Designing a nanobody against a MarR family regulator

How can a binder grip a surface where acidic side chains, which are costly to strip of water, lie among polar groups and small hydrophobic patches? That is the problem at this helix-and-loop site on a MarR family winged helix-turn-helix transcriptional regulator from Actinomycetes.

Target: MGKSTDGRPGVVAGLVRSAFLVNSVYAESGRVLGLTPQQGQLLCVLMGQPYGMTELGTVLGLAKSRLTGLVDRTAQRGLVRREPDPEDRRAIRVALT

Starting nanobody: QVQLVESGGGLVQAGGSLRLSCAASGITFSTSRMAWYRQDPGKQRALVARINHDGYITYDDSVKGRFTISRDNAKNTVHLQMNSLKPEDTAVYYCNARDIYLGANYWGQGTQVTVSS

Modelled complex:
């Protein structure tokens, strides 16, 4: 749970509480659907657009090795796929199926 | 107000060089992917060079070894050094920015590059 700074408790505390509530919703929804919270975050980000692996790691705050595992596990569920980047044949992007 | 302002285009003889510049304002430059695209009349814009927020660079095969993209996060600028120019490089060149968190794409108005033989 967050706490306020400099005597303005509503703004900082409200932002921290909102983040906690959003994460709790992801965790509960993921349990019902058999997905981890990180898988839910991955799917949510990809609903906006496909991402290259490096960009996706930045957006999700994950090191490359953890991202690779997350993408692999989510792809095993049939929910995402790796595909060639149309603008760079040597690069891979991740997209919803 | 997002603005991307290209400069440095013009007429040059084959084998010559040009340096394109793009000044960006109204975006968070450090988290933006920057790119140069070019467009021939009647065709879709095609990637020339891309530089990600983390510095990873992609070139179209037709320009590798001849063009160099760079970015200066302190000045909010991206550049395209174009060497060994060929007539087939003639096109309108567009600066593009995409914020990786927001996904928003922004385009400049374009600058004409003409390479005479």
């Amino acid at each position: 749970m967050g706490k306020s700074t400099d005597g303005r408790p509503g703004v900082v505390a409200g932002l921290v509480r909102s983040a906690f509530l959003v994460n709790s919703v992801y965790a509960e929804s993921g349990r019902v659907l058999g997905l981890t919270p990180q898988q839910g975050q991955l799917l949510c980000v990809l609903m906006g657009q496909p991402y290259g692996m490096t960009e996706l790691g930045t957006v999700l705050g994950l090191a490359k090795s953890r991202l690779t595992g997350l993408v692999d596990r989510t792809a095993q569920r049939g929910l995402v796929r790796r595909e060639p980047d149309p603008e760079d044949r040597r690069a891979i992007r991740v997209a919803l199926t | 107000q997002v603005q991307l302002v290209e400069s440095g285009g013009g007429l040059v003889q084959a084998g010559g060089s040009l340096r394109l510049s793009c000044a960006a304002s109204g975006i968070t430059f450090s988290t933006s992917r920057m790119a140069w695209y070019r467009q021939d009349p009647g065709k879709q814009r095609a990637l020339v060079a891309r530089i990600n927020h983390d510095g990873y660079i992609t070139y179209d095969d037709s320009v590798k070894g001849r063009f160099t993209i760079s970015r200066d996060n302190a000045k909010n600028t991206v550049h395209l050094q174009m060497n060994s120019l060929k007539p087939e490089d003639t096109a309108v060149y567009y600066c593009n920015a995409r914020d990786i968190y927001l996904g928003a794409n922004y385009w400049g108005q374009g600058t004409q590059v003409t390479v005479s033989s």

Every structure and binding change here is computed, and none has been checked by measurement. Residues are numbered sequentially along each chain, not by an antibody scheme. The starting nanobody, which has no reliable modelled pose, is the first running best. Each mutant is built on the running best and is discarded unless it improves on it.

1. Following I100L+G103A in CDR3, how does binding compare with the running best? Prediction: It binds better. A defined pose appears, with binder L100 resting against target Y51, E55, T58 and V59 and hydrogen bonding through its backbone to Y51. Binder A103 meets target Q49. Leucine's different branching or alanine's added methyl may improve the fit. Both are carried forward.

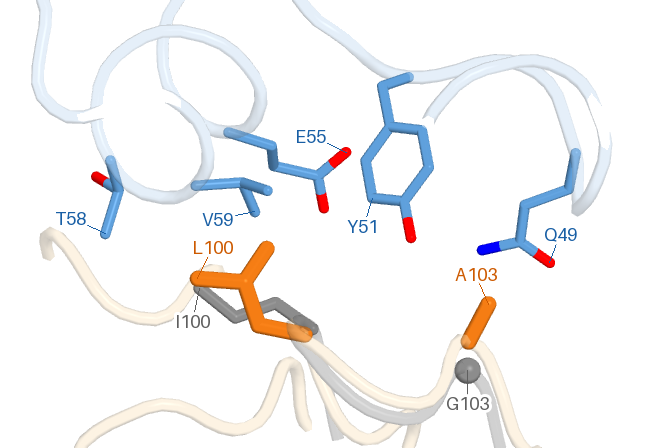
I100L+G103A near target Q49, Y51, E55, T58 and V59, with old side chains gray, new ones orange and target residues blue. The close-ups each come from a single predicted structure, whose polar contacts are dashed; the discussion ignores those that don't recur across predictions.

2. What is the expected outcome of D54F+Y56R in CDR2? Prediction: Binding is likely much impaired. Binder D54 lies against target T54, and binder Y56 hydrogen bonds to target D88 and R90. The mutant has no dependable pose. Phenylalanine may be too bulky, and arginine, though attracted to D88, could be repelled by R90.

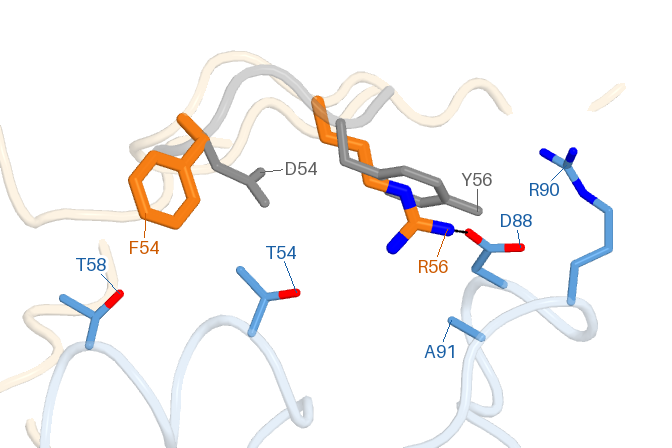
D54F+Y56R near target T54, D88 and R90.

3. Should I expect D54R+L100Q to leave binding intact, or change it? Prediction: Change it, much for the worse. The model no longer settles on a pose. Glutamine puts a polar amide where leucine covers target Y51 and V59, which may be costly, as may the charge reversal beside target T54.

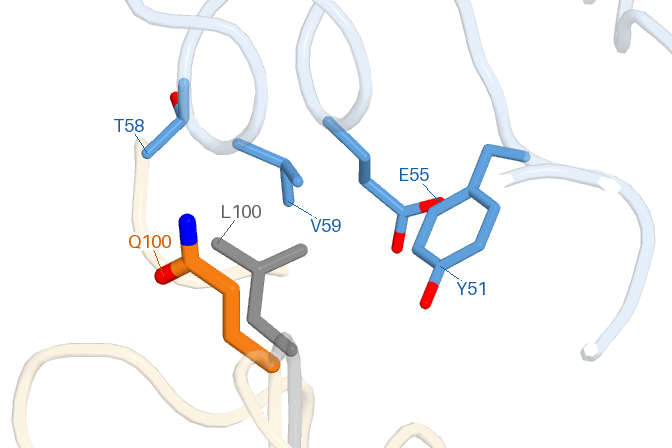
L100Q overlaid on the earlier pose, near target Y51, E55, T58 and V59.

4. How does Y56H+R98Q, spanning CDR2 and CDR3, change affinity? Prediction: It probably lowers it. Binder R98 touches target Q49 and forms a salt bridge with E55, which neutral glutamine cannot do. Histidine may fall short of tyrosine's partners, target D88 and R90. The pose becomes uncertain, and either replacement could be responsible.

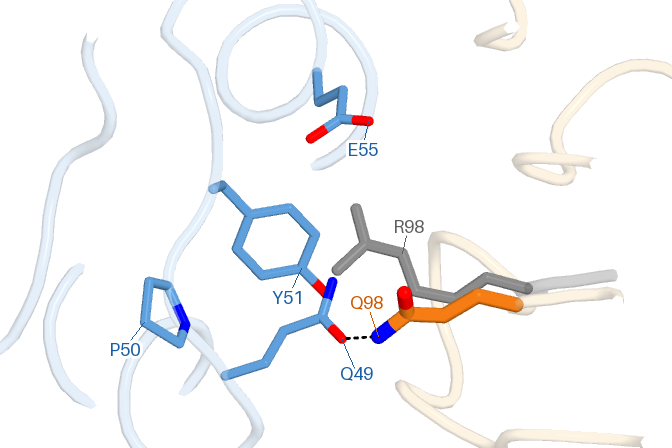
R98Q near target Q49, Y51 and E55.

5. Is R50A+L100W likely to strengthen binding? Prediction: No, it probably weakens it greatly. Binder R50, in CDR2, forms salt bridges with target D85 and E87, and alanine has no charge to offer them. Tryptophan may also overfill leucine's place by target Y51. No convincing pose remains.

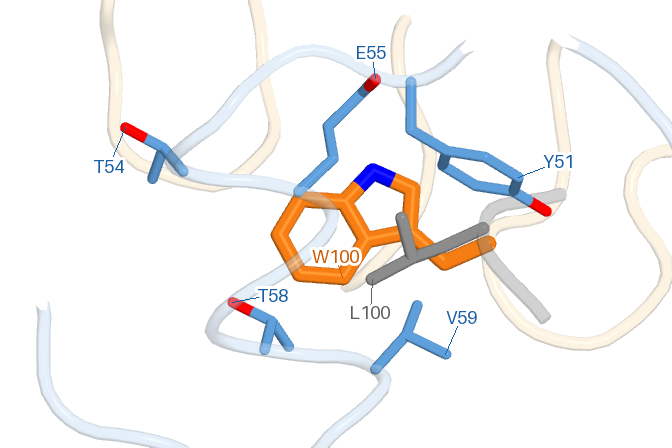
L100W overlaid on the earlier pose, near target Y51, E55 and V59.

6. What happens when the binder carries D54S+A103F? Prediction: Binding probably deteriorates sharply. The binder cannot be placed with confidence. A phenyl ring may not fit where alanine's methyl meets target Q49, though the change to serine beside target T54 could also contribute.

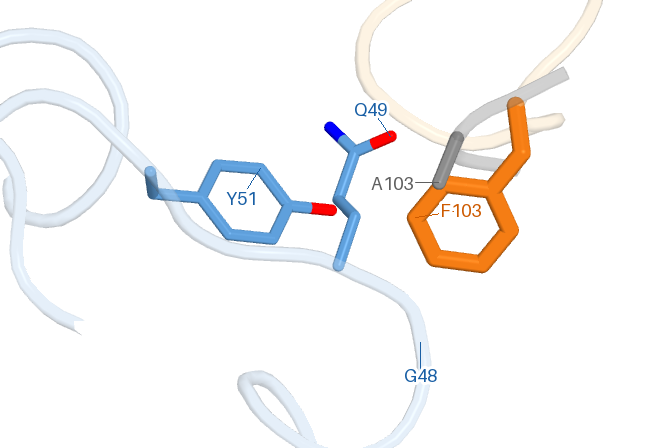
A103F near target G48, Q49 and Y51.

7. Following Y56M, how does the binder compare with the running best? Prediction: It binds worse. Methionine lacks both the rigid ring and the hydroxyl of tyrosine, and the pose becomes unreliable. This lone replacement suggests that tyrosine's hydrogen bonding to target D88 and R90 helps hold CDR2 in place.

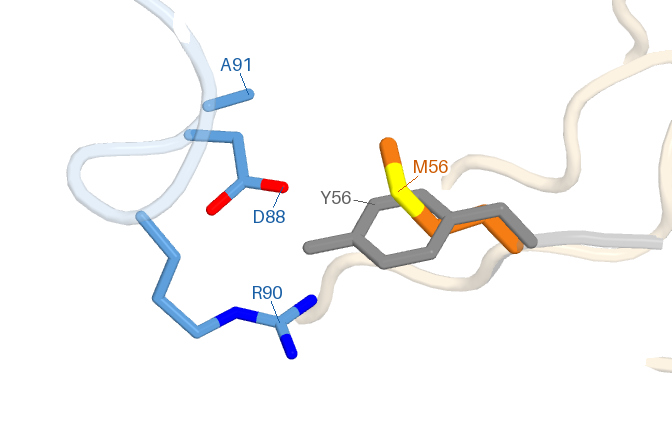
Y56M near target D88 and R90.

8. What is the expected outcome of R98N? Prediction: Binding is likely much improved. Asparagine gives up the salt bridge to target E55 and hydrogen bonds to target Q49. Binder R33, in CDR1, now pairs with E55, and binder Y101 gains a hydrogen bond to the backbone of target T58, while binder L100 loses touch with target T58 and V59. The short amide seems to let the interface resettle with E55 still compensated. R98N is carried forward.

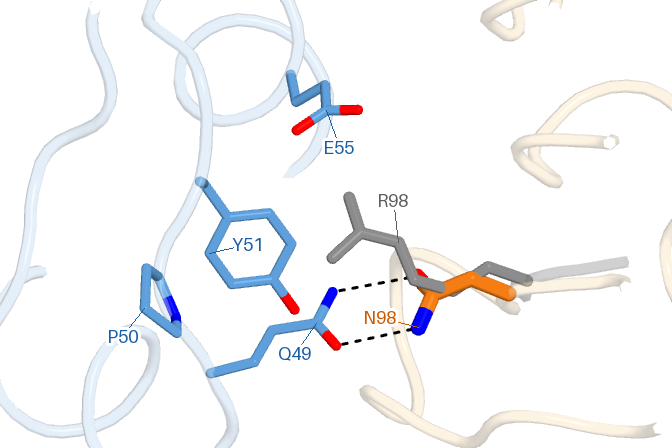
R98N near target Q49, Y51 and E55.

9. Should I expect T58I+A103G to leave binding intact, or change it? Prediction: Change it, for the worse. Binder T58, in CDR2, hydrogen bonds to target D88, whereas isoleucine only leans on it. Glycine merely grazes target G48 and Q49, which alanine fits against. Binder Y56 gains a hydrogen bond to target R90, but binder D54 leaves target T54. Looser packing may explain the decline.

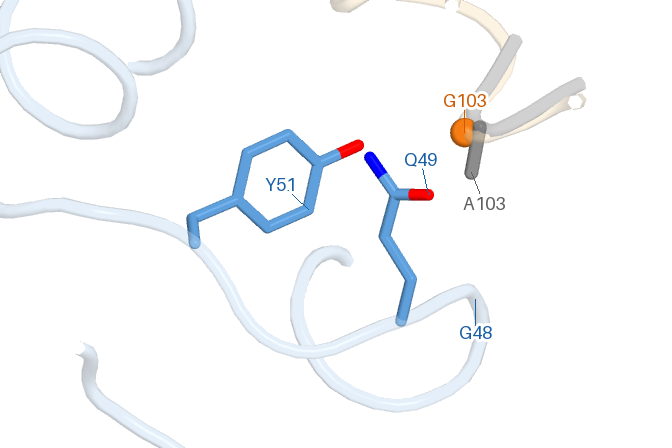
A103G near target G48, Q49 and Y51.

10. How does N52L+Y101V change affinity? Prediction: It probably lowers it a great deal. Binder N52, in CDR2, only brushes target E55, but Y101, in CDR3, covers target V59 and hydrogen bonds to the backbone of target T58. Valine lacks that reach and hydroxyl, and leucine brings a nonpolar group near an acid. Either could account for the loss of a clear pose.

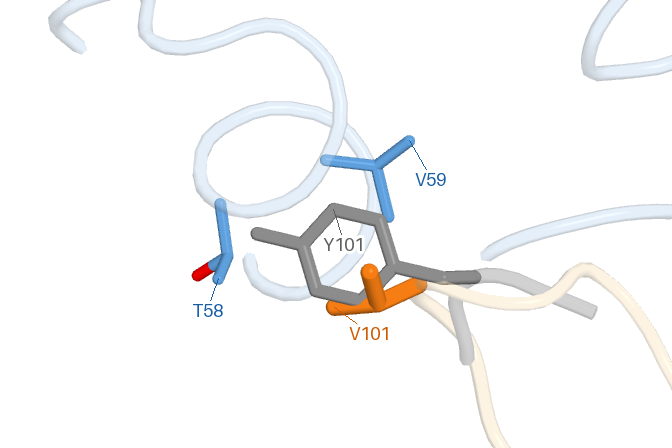
Y101V near target T58 and V59.

11. Is Y56K+A103Y likely to strengthen binding? Prediction: No, it probably weakens it severely. Lysine could in principle pair with target D88, but its flexible chain may be a poor substitute for tyrosine. The new ring at binder position 103 may crowd target G48 and Q49. No trustworthy pose emerges.

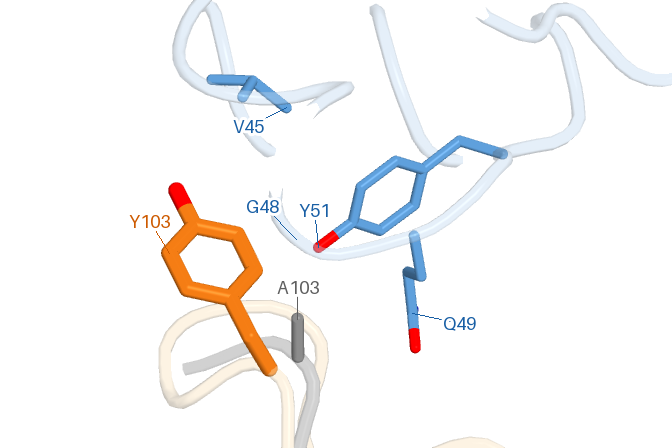
A103Y near target G48, Q49 and Y51.

12. What happens when the binder carries R50G+L100T? Prediction: Binding probably deteriorates badly. Glycine removes the charge that pairs with target D85 and E87, and threonine offers less nonpolar surface than leucine to target Y51. The pose is left undefined, perhaps because both patches suffer.

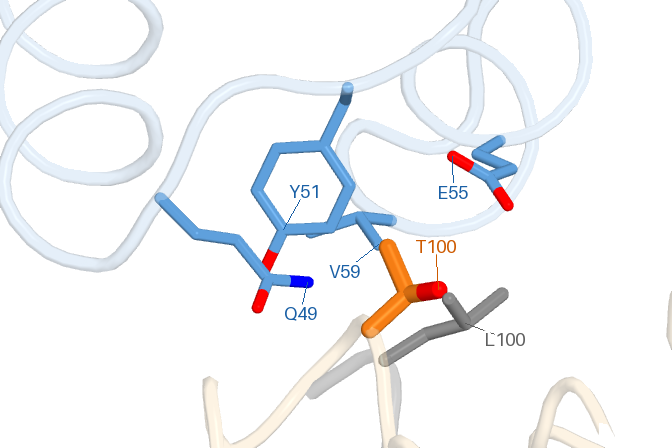
L100T overlaid on the earlier pose, near target Y51 and E55.

13. Following L100W+A103Q, how does the binder compare with the running best? Prediction: It binds far worse. Both replacements enlarge CDR3 side chains that already touch the target, L100 at Y51 and E55, and A103 at G48 and Q49. Crowding is a plausible reason that no stable placement is found.

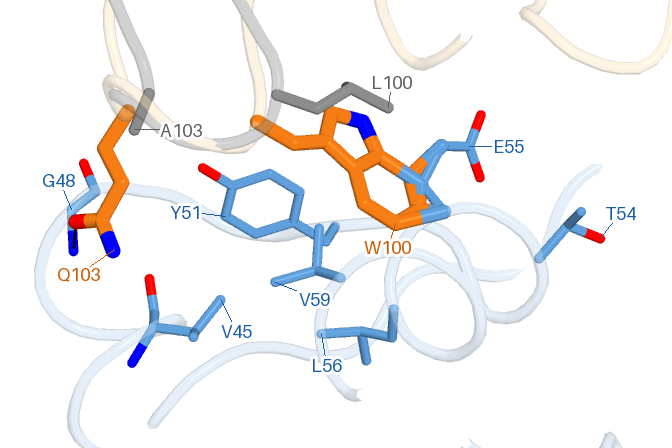
L100W+A103Q near target G48, Y51, E55 and V59.

14. What is the expected outcome of R50N+A103T? Prediction: Binding is likely heavily impaired. Asparagine is too short and uncharged to reproduce the salt bridges to target D85 and E87. Threonine adds a branch close to target G48 and Q49. The pose is again uncertain, and the two effects cannot be separated.

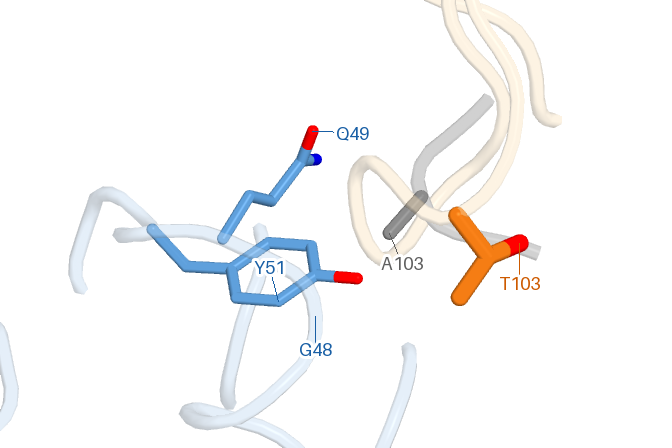
A103T overlaid on the earlier pose, near target G48 and Q49.

15. Should I expect T58V+A104K to leave binding intact, or change it? Prediction: Change it, for the better. Valine, about threonine's size, stays against target D88 without the hydrogen bond, and binder Y56 now also nestles against D88. Binder position 104, in CDR3, has no lasting target contact before or after. Lysine might help through long-range attraction to the acidic site, but the contacts do not establish which replacement matters. Both are carried forward.

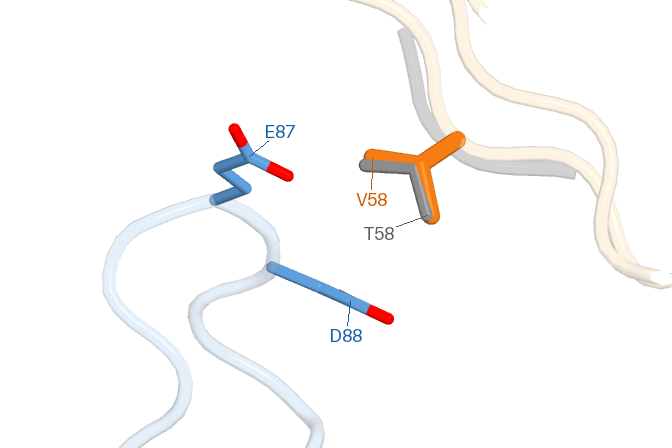
T58V near target E87 and D88.

16. How does V58L+N98H change affinity? Prediction: It probably lowers it steeply. Leucine reaches farther than valine and may crowd target D88, while histidine's ring may not reproduce asparagine's hydrogen bond to target Q49. The model offers no firm pose to tell these apart.

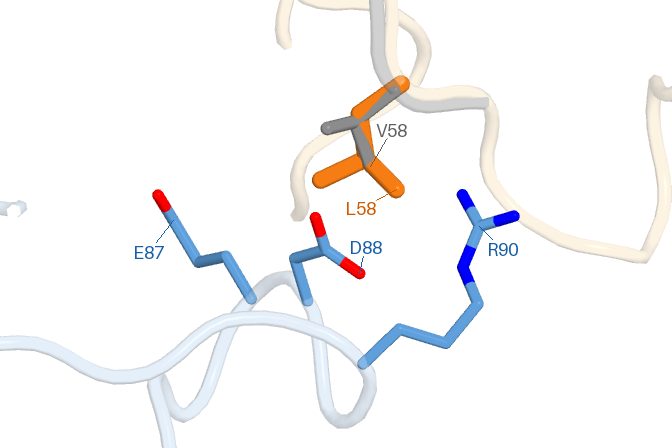
V58L near target E87, D88 and R90.

17. Is R50A alone likely to strengthen binding? Prediction: No, it probably weakens it greatly. Removing this arginine is enough to lose a credible pose. Its salt bridges with target D85 and E87 therefore appear to anchor the binder, consistent with the earlier paired replacements of R50.

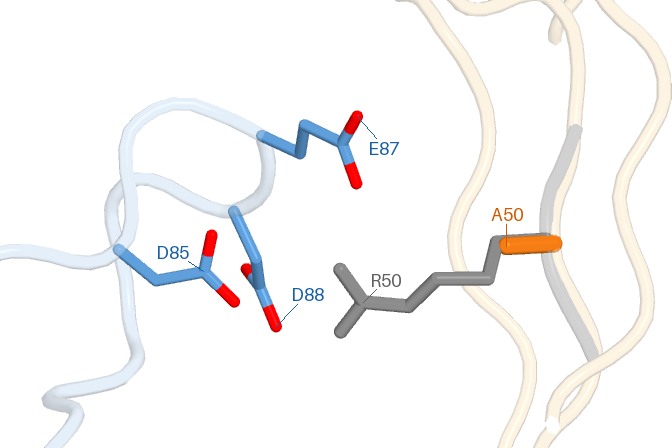
R50A overlaid on the earlier pose, near target D85, E87 and D88.

18. What happens when the binder carries Y56F+A103V? Prediction: Binding probably deteriorates drastically. Phenylalanine keeps the ring but lacks the hydroxyl that bonds to target D88, and valine adds bulk against target G48 and Q49. Either modest change might explain why the pose dissolves.

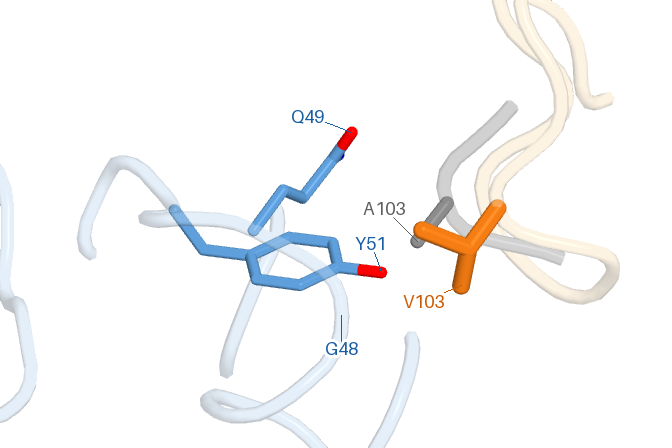
A103V near target G48, Q49 and Y51.

19. Following H53K in CDR2, how does the binder compare with the running best? Prediction: It binds far worse. Histidine sits against target T54, E55 and T58 and hydrogen bonds to the last, whereas lysine keeps only a touch on target T58. Binder Y37 comes to rest on target E87, but binder D54 leaves target T54 and binder Y101 loses its hydrogen bond. A compact ring seems to serve here better than a flexible positive charge.

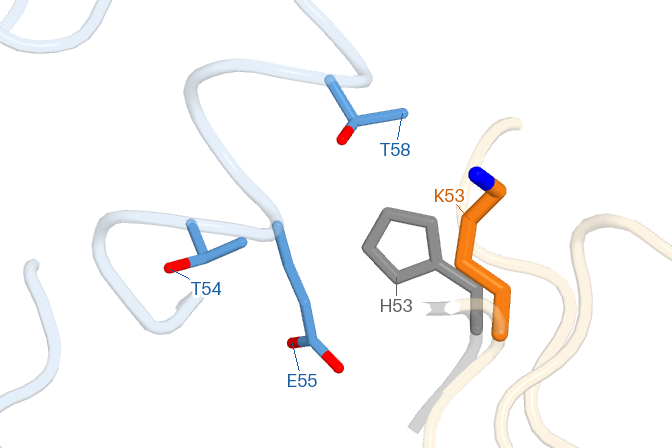
H53K near target T54, E55 and T58.

The best design overall is mutant 15, which carries T58V+R98N+I100L+G103A+A104K. It is predicted to bind far better than the start, with a confidently modelled interface.

Final nanobody: QVQLVESGGGLVQAGGSLRLSCAASGITFSTSRMAWYRQDPGKQRALVARINHDGYIVYDDSVKGRFTISRDNAKNTVHLQMNSLKPEDTAVYYCNANDLYLAKNYWGQGTQVTVSS

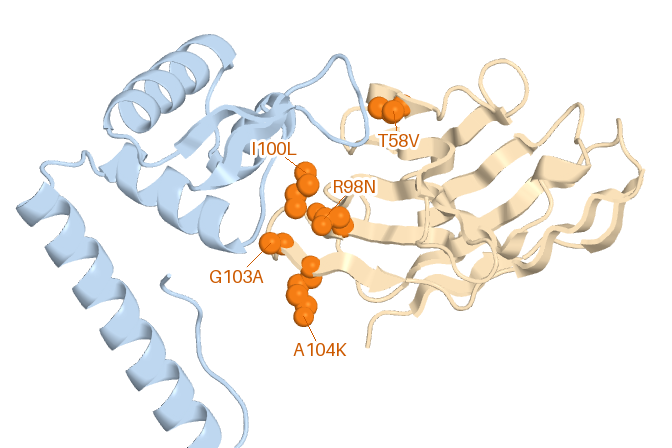
The final complex, with the target pale blue, the binder pale orange and side chains that differ from the start as orange spheres.

What does this target want from a binder? At its acidic loop, the predictions favor arginine at binder position 50 to pair with target D85 and E87, and tyrosine at 56 to hydrogen bond to target D88, with a compact valine at 58 alongside. Framework residues Y37 and L47 also meet target E87, and binder R33 balances target E55, though none of these three is varied.

Around the helices, the predictions favor histidine at binder position 53 against target T54, E55 and T58, and a short asparagine at 98 for target Q49. The best design also places binder D54 on target T54, L100 on target Y51, Y101 on target V59 and the T58 backbone, and a small A103 against target G48 and Q49, although the evidence for these comes only from paired replacements.

The clearest things to avoid are removing binder R50 and trading Y56 or H53 for a flexible chain. Less certainly, the predictions disfavor bulky or polar side chains at 100 and anything larger than alanine at 103. Positive charge appears useful only where it fits, since giving up the salt bridge at binder position 98 brings a large predicted gain.